# Substitutions in a minibinder against an FR47-like protein

The target is the FR47-like protein of *Actinocrispum wychmicini*, possibly a single domain of it.

Target sequence: MVTCVNNVTLAGPDQWSAYREIRIAALTDSPEAFGSTLDRELGLAEAEWRRRLADSHTFFGHRDGKLQAIATGITLPDGDGELVGVWTHPSARGTGLSAEVVGAVVTWAQDHDLTLWAMVASTNPAAERFYAKLGFRRSGITTPNPHHPDSDDHRLVLDRR

Starting binder: IEELRRILEGMEADPDARFMDMIRLHGRLSAALAAAGPGDQARIRDLIERVNALIEPKRERFR

Predicted structure:
């Protein structure tokens, strides 16, 4: 019997196939939520998937043993980190899994004394409210949205303790 | 400074250069800048700009 249990783990390079599959699912489900495209990701070899996992802190969210969420932290210069690649399968939304995977990235950033940044489209206030509950605030910096050049993305920054 | 420049040039020539190695190189260059006299600072700032140009495209891959 499978229980309703959320688990979050750090993904290693040997889990590259699972990472590829959930990235493809995310881009299929929500193509405008990501900077990359489905066509580009479909063309990547195993070595690139392994490299992305080795060069990042990607957290897998499982619910009832099924991989259904990801969030990635990357280290940037000058004590910065960035939260990217956040996605939760529609069937796992509203279960707390999203907050748990993003929370793992927040913990990672705190443990490494990083200022954590994120991006949210101005057209996605639900995602902004989600990030705000986790302590993110608008920095005042905006950039053009790559999918909708007449709208902006907001650079969010995590409020330090 | 010449060792760090050679490492950077190797990364610029290598399409498989690793993202985290670029981040580490940036850290080494920043430390060198902080320790440098005025005669070296401009050269080190140039190297920092160049490693940032390598970092940004790979950063976008994670988005």
């Amino acid at each position: 019997m499978v229980t309703c249990v959320n688990n979050v783990t750090l993904a290693g390079p040997d889990q590259w196939s699972a990472y590829r599959e959930i990235r493809i699912a995310a881009l299929t489900d929500s193509p405008e939520a990501f900077g990359s495209t489905l066509d580009r990701e479909l063309g990547l070899a195993e070595a690139e998937w392994r490299r992305r996992l080795a060069d990042s802190h990607t957290f897998f969210g499982h619910r009832d043993g099924k991989l259904q969420a990801i969030a990635t932290g990357i280290t940037l210069p000058d004590g910065d980190g960035e939260l990217v690649g956040v996605w939760t399968h529609p069937s796992a939304r509203g279960t707390g899994l999203s907050a748990e995977v993003v929370g793992a990235v927040v913990t990672w950033a705190q443990d490494h004394d990083l200022t954590l940044w994120a991006m949210v489209a101005s057209t996605n206030p639900a995602a902004e409210r989600f990030y705000a509950k986790l302590g993110f605030r608008r920095s005042g910096i905006t950039t053009p949205n790559p999918h909708h050049p007449d709208s902006d993305d907001h650079r969010l920054v995590l409020d330090r303790r | 400074i010449e060792e760090l420049r050679r490492i950077l040039e190797g990364m610029e020539a290598d399409p498989d250069a690793r993202f985290m190695d670029m981040i580490r190189l940036h850290g080494r260059l920043s430390a060198a800048l902080a320790a440098a006299g005025p005669g070296d600072q401009a050269r080190i700032r140039d190297l920092i700009e160049r490693v940032n140009a390598l970092i940004e495209p790979k950063r976008e891959r994670f988005r």

The effect of each sequence change is inferred from modelling, so structures and outcomes are computed rather than measured.

## R to L at position 59, F to A at position 62

Do these binder substitutions reduce binding?

Prediction: Yes, sharply. Originally, R59 forms a salt bridge with target E82 and rests on I74 and L76, while F62 lies against target R52, D55, S56 and I74. The mutant loses both charge and ring, and cannot be placed reliably.

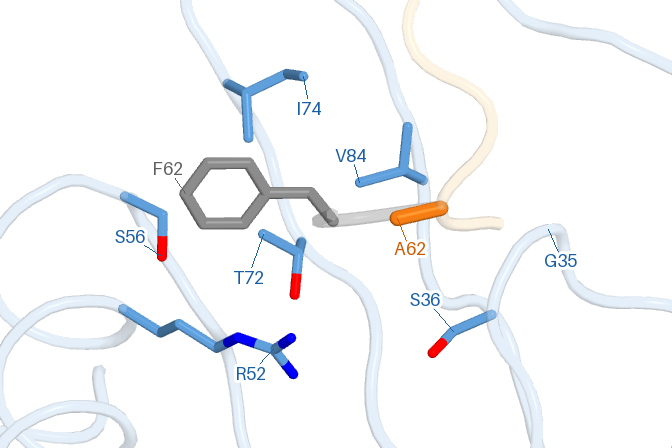
F to A at position 62 near target R52, S56 and I74, with the old side chain gray, the new orange and target residues blue. The close-ups each come from a single predicted structure, whose polar contacts are dashed; only those that persist from model to model count as bonds in the text.

## I to S at position 23, N to D at position 52

How does binding shift with this pair?

Prediction: It shifts far downward. I23 nestles against target T75, L76 and P77, while N52 only grazes P77. The mutant's placement is uncertain; a small, polar serine may cover that patch poorly.

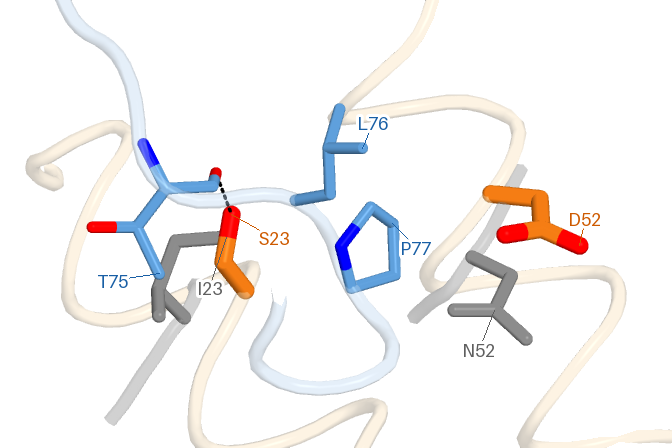
Substitutions at positions 23 and 52 beside target T75, L76 and P77.

## F to Q at position 62

Is glutamine expected to increase affinity?

Prediction: No; a large decrease is expected. This substitution alone leaves no dependable binding arrangement. A flexible amide probably cannot replace the ring's broad contact with target R52 and I74.

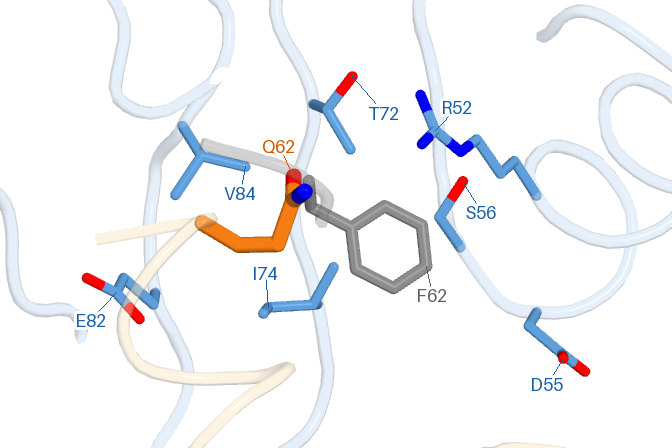
F to Q at position 62, overlaid on the earlier pose near target R52 and I74.

## H to Y at position 26

Is tyrosine likely to reinforce the interaction?

Prediction: No, it likely undermines it severely. Like histidine, Y26 rests on target P77, and it adds packing and a hydrogen bond with D78. These contacts do not explain the decline.

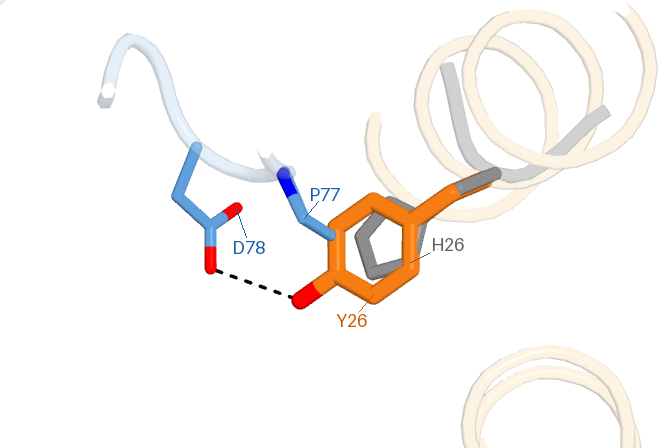
H to Y at position 26 beside target P77 and D78.

## M to Y at position 20, R to W at position 61

How does this mutant compare with the current lead in affinity?

Prediction: It falls short. M20 lies against target D55 and T75, whereas Y20 only brushes D55. W61 packs against target E48 and R52 and gains a backbone hydrogen bond to R52, but forfeits arginine's salt bridge with E48. Either loss could matter.

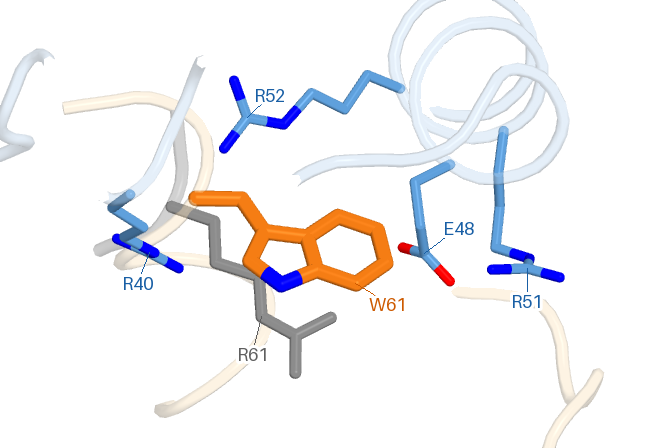
R to W at position 61 near target E48 and R52.

## D to N at position 16, I to F at position 23

Does this pair reduce binding?

Prediction: Yes, greatly, and the binder's placement becomes uncertain. Asparagine lacks the charge that pairs D16 with target R51, and phenylalanine may crowd target T75 to P77. Their effects cannot be separated.

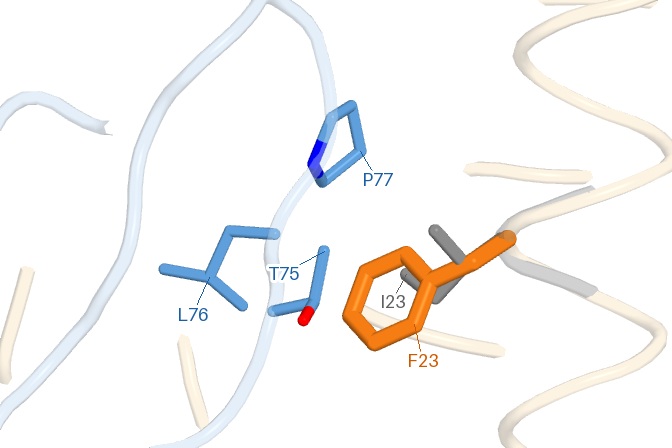
I to F at position 23, overlaid on the earlier pose by target T75, L76 and P77.

## F to T at position 62, R to E at position 63

Which way does binding move here, if at all?

Prediction: It drops steeply, with no reliable complex. Besides removing the F62 ring, the mutant reverses the charge of R63, which touches target V84 and forms a backbone hydrogen bond with G35. Losing the ring may be enough.

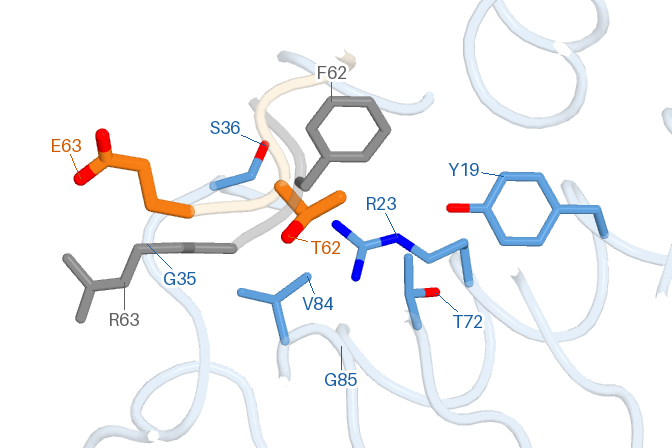
Substitutions at positions 62 and 63 near target G35, S36 and V84.

## H to I at position 26, R to Q at position 59

Is higher affinity expected from these substitutions?

Prediction: No; much lower affinity is expected. The ring on target P77 and the charge facing target E82 disappear together. With no trustworthy placement, neither can be singled out.

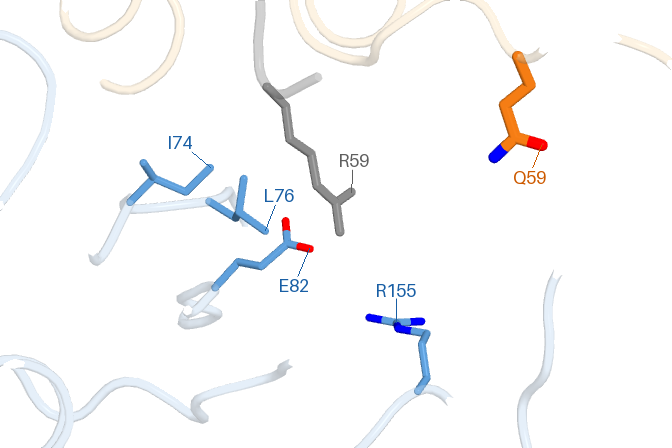
R to Q at position 59, overlaid on the earlier pose near target I74, L76 and E82.

## F to Y at position 19

Is the added hydroxyl likely to reinforce the interaction?

Prediction: Yes, likely so, and this mutant becomes the current lead. Y19 keeps phenylalanine's packing and backbone hydrogen bond with target D55, reaches I74, and hydrogen-bonds to the T75 backbone. The hydroxyl seems to anchor the ring to that strand. Binder H26 also gains a hydrogen bond to the target P77 backbone, and binder I55 settles against that proline.

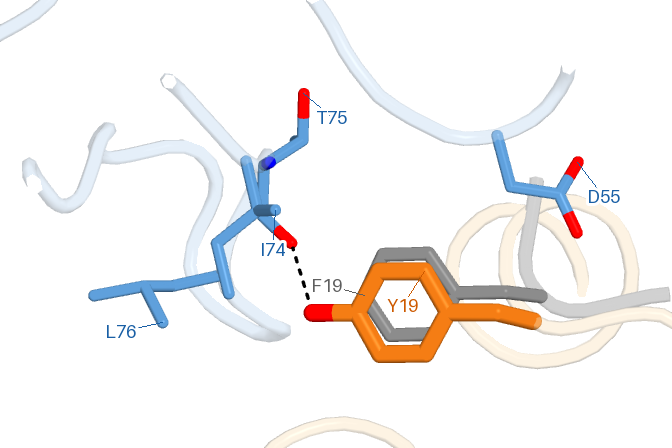
F to Y at position 19 near target D55, I74 and T75.

## Y to K at position 19, E to Y at position 60

How does this mutant's affinity compare with the current lead's?

Prediction: It falls far short, with no dependable placement. E60 only skims target G35 and S36, so losing the Y19 ring and its bond to target T75 is the likelier cause, though unproven.

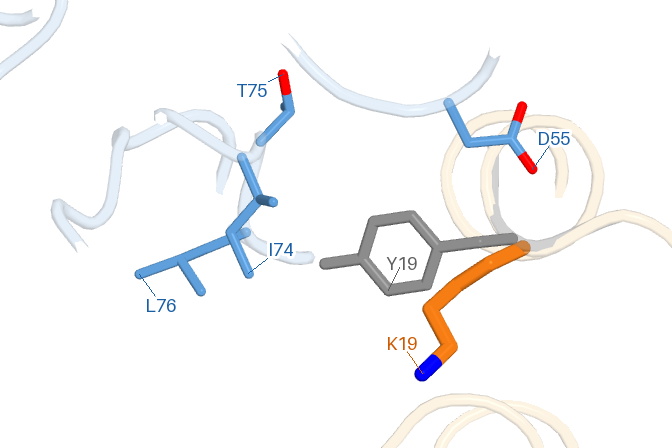
Y to K at position 19, overlaid on the earlier pose near target D55 and T75.

## R to H at position 18, E to Q at position 60

Do these substitutions reduce binding?

Prediction: No, they increase it, and both join the current lead. H18 stays against target R51 and trades arginine's salt bridge with D55 for packing and a hydrogen bond. Q60 remains marginal near target G35 and S36, and binder R59 leaves target L76. A largely neutral ring may suit the positive R51 better, but neither substitution is tested alone.

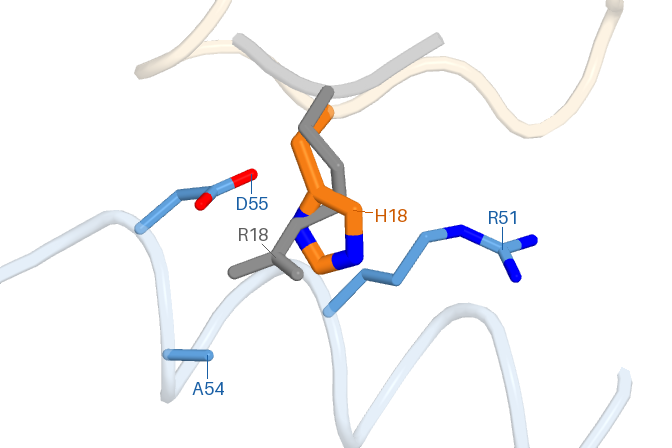
R to H at position 18 beside target R51 and D55.

## D to G at position 16, H to N at position 18

How does binding shift with these loop substitutions?

Prediction: It shifts strongly downward. The D16 salt bridge with target R51 and the H18 hydrogen bond to target D55 both vanish. The smaller replacements hardly reach that helix, which probably loosens the loop's hold.

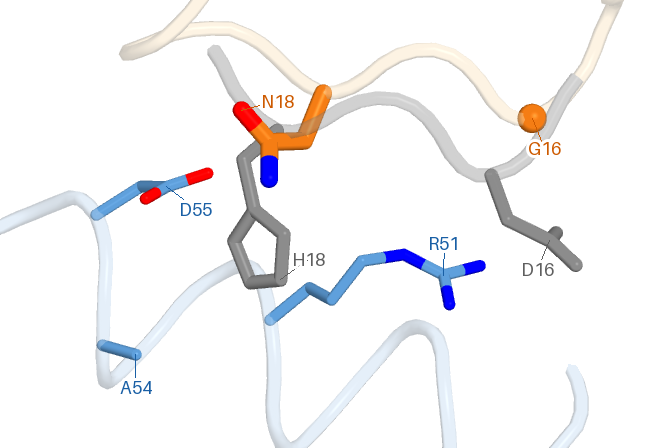
Substitutions at positions 16 and 18 near target R51 and D55.

## D to S at position 16, F to W at position 62

Is this pair expected to raise affinity?

Prediction: No; a large fall is expected, and the binder's position is unresolved. Serine cannot form a salt bridge with target R51, and tryptophan, though aromatic, may be too bulky for the site between target R52 and I74.

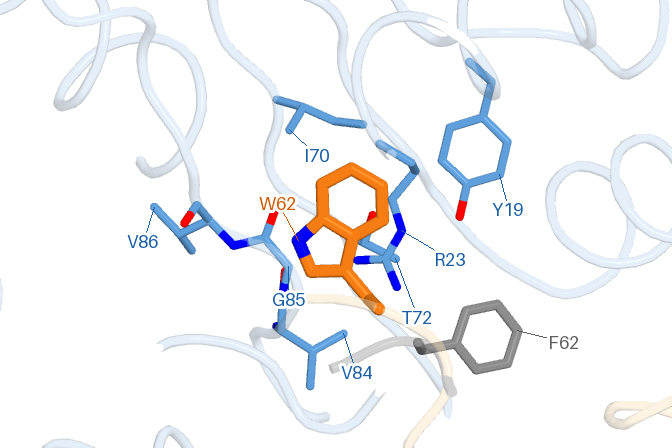
F to W at position 62, overlaid on the earlier pose near target R23, T72 and V84.

## H to Q at position 18

Is glutamine likely to strengthen the interaction?

Prediction: No, it likely weakens it. Q18 still touches target R51 but loses histidine's packing and hydrogen bond with D55. New contacts from binder M20 and R61 apparently do not compensate.

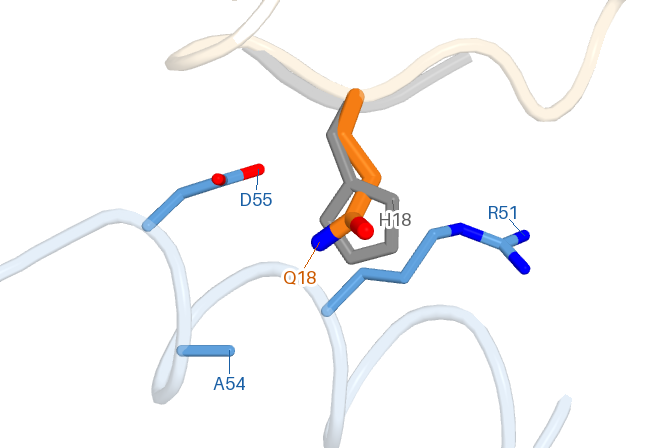
H to Q at position 18 beside target R51 and D55.

## R to I at position 59, R to E at position 61

How does this mutant fare against the current lead?

Prediction: It outperforms it, and both substitutions are kept. I59 gives up the salt bridge with target E82 but covers L76 as well as I74. In the preceding model, R61 sits against the like-charged target R40; E61 forms salt bridges with R40 and R52, though it lies near E48.

Binder K58 and R63 now pair with target E48 and E82, respectively, while binder Y19 loses target I74 and binder F62 loses target D55. Better charge matching and nonpolar packing may both contribute.

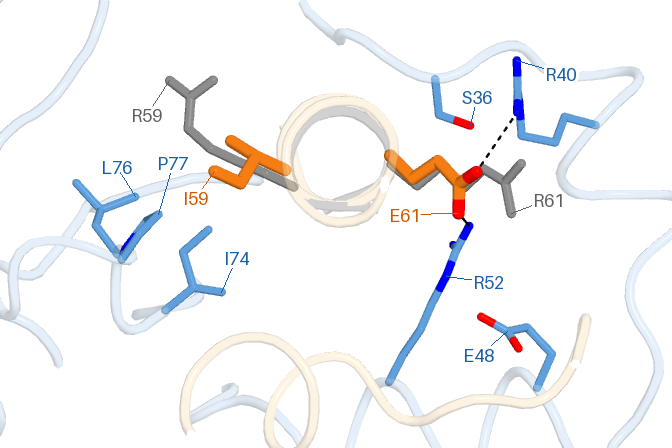
Substitutions at positions 59 and 61 near target R40, R52, I74 and L76.

## Y to H at position 19, I to T at position 23

Does this pair reduce binding?

Prediction: Yes, substantially. H19 retains target D55 but misses the T75 backbone, and T23 scarcely meets target T75 to P77. Both changes plausibly loosen the same stretch, while binder K58 approaches the like-charged target R51.

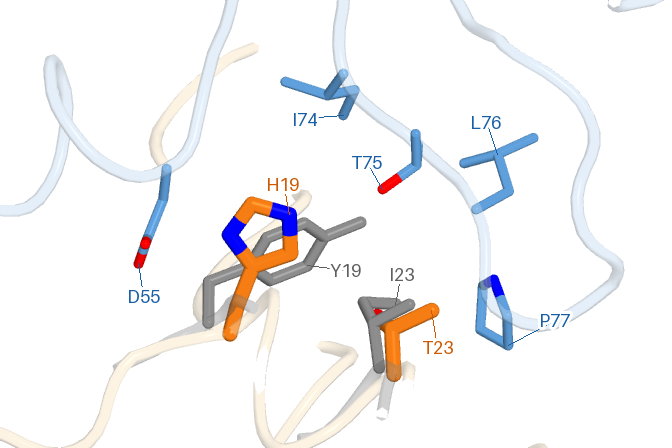
Substitutions at positions 19 and 23 near target D55, T75 and P77.

## K to P at position 58, R to T at position 63

What happens to binding with this mutant?

Prediction: It falls a long way, leaving no credible arrangement. The charges that pair with target E48 and E82 are gone, and proline may also distort the binder's third helix.

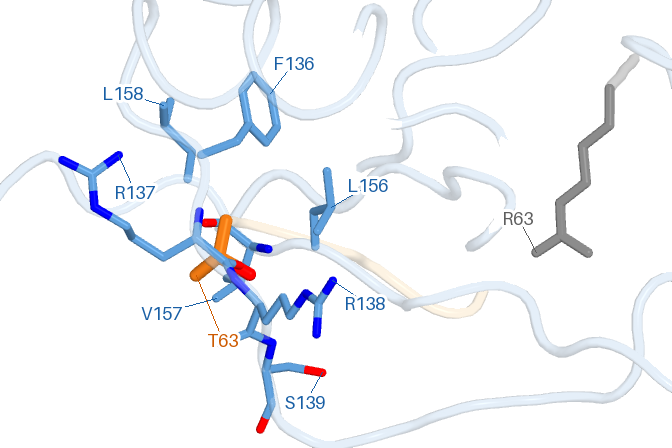
R to T at position 63, overlaid on the earlier pose, with target R137, R138 and V157.

## H to D at position 18, N to D at position 52

Are these aspartates expected to increase affinity?

Prediction: No; a large decrease is expected. D18 replaces histidine's contacts with a negative charge beside target D55, suggesting repulsion. Position 52 still only grazes target P77, and binder K58 loses its salt bridge with target E48.

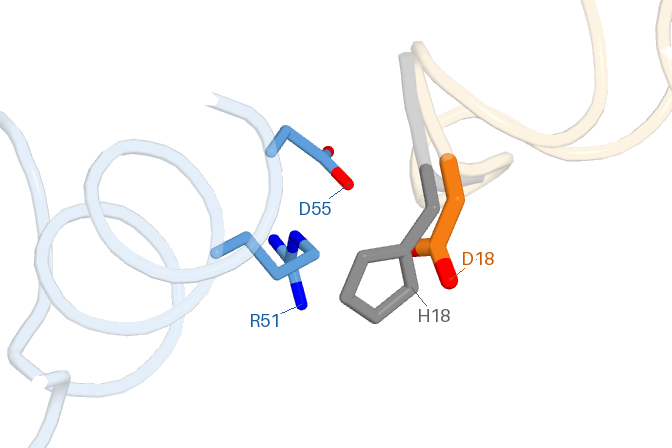
H to D at position 18 beside target R51 and D55.

## Q to V at position 60, F to I at position 62

Is this pair likely to reinforce the interaction?

Prediction: No, it likely undermines it badly, and placement is uncertain. In the current lead, Q60 bonds to target S36 backbone to backbone, which valine could in principle preserve. Isoleucine more probably fails to match the F62 ring against target R52, S56 and I74.

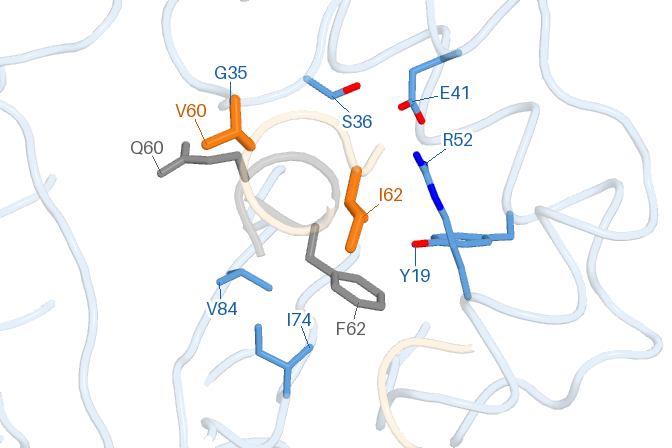
Substitutions at positions 60 and 62, overlaid on the earlier pose near target S36, R52 and I74.

## What this target wants from a binder

The best design carries Y19, H18, Q60, I59 and E61. Its interface is modelled with confidence, and its predicted binding far exceeds that of the starting binder.

Final binder: IEELRRILEGMEADPDAHYMDMIRLHGRLSAALAAAGPGDQARIRDLIERVNALIEPKIQEFR

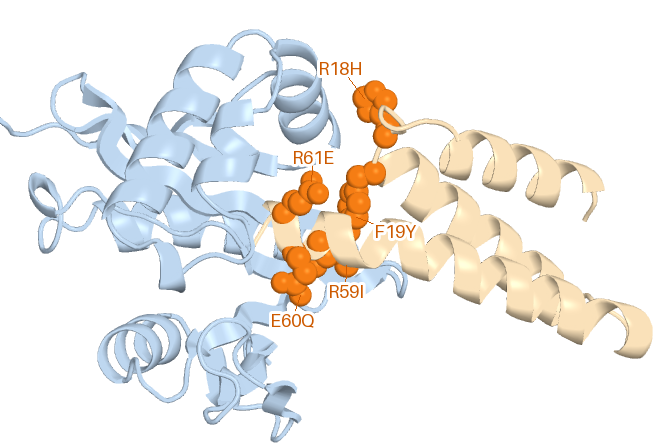
The final complex, with the target pale blue, the binder pale orange and the changed side chains as orange spheres.

Along target I74 to P77, the predictions favor tyrosine at binder position 19, whose hydroxyl can reach the backbone, together with nonpolar M20, I23 and I59 and histidine at 26. Between target R52 and I74 they favor phenylalanine at 62, where every mutant with a replacement fares much worse.

Around these contacts, they favor complementary polar groups: binder D16 opposite target R51, H18 against D55, K58 opposite E48, E61 by R40 and R52, and R63 opposite E82. Position 60 contributes through its backbone.

They disfavor glutamine at 18 or 62 and tyrosine at 26, each tested alone. Paired substitutions suggest, less firmly, avoiding a negative charge at 18, loss of the charge at 16, small polar or bulky residues at 23, and proline at 58.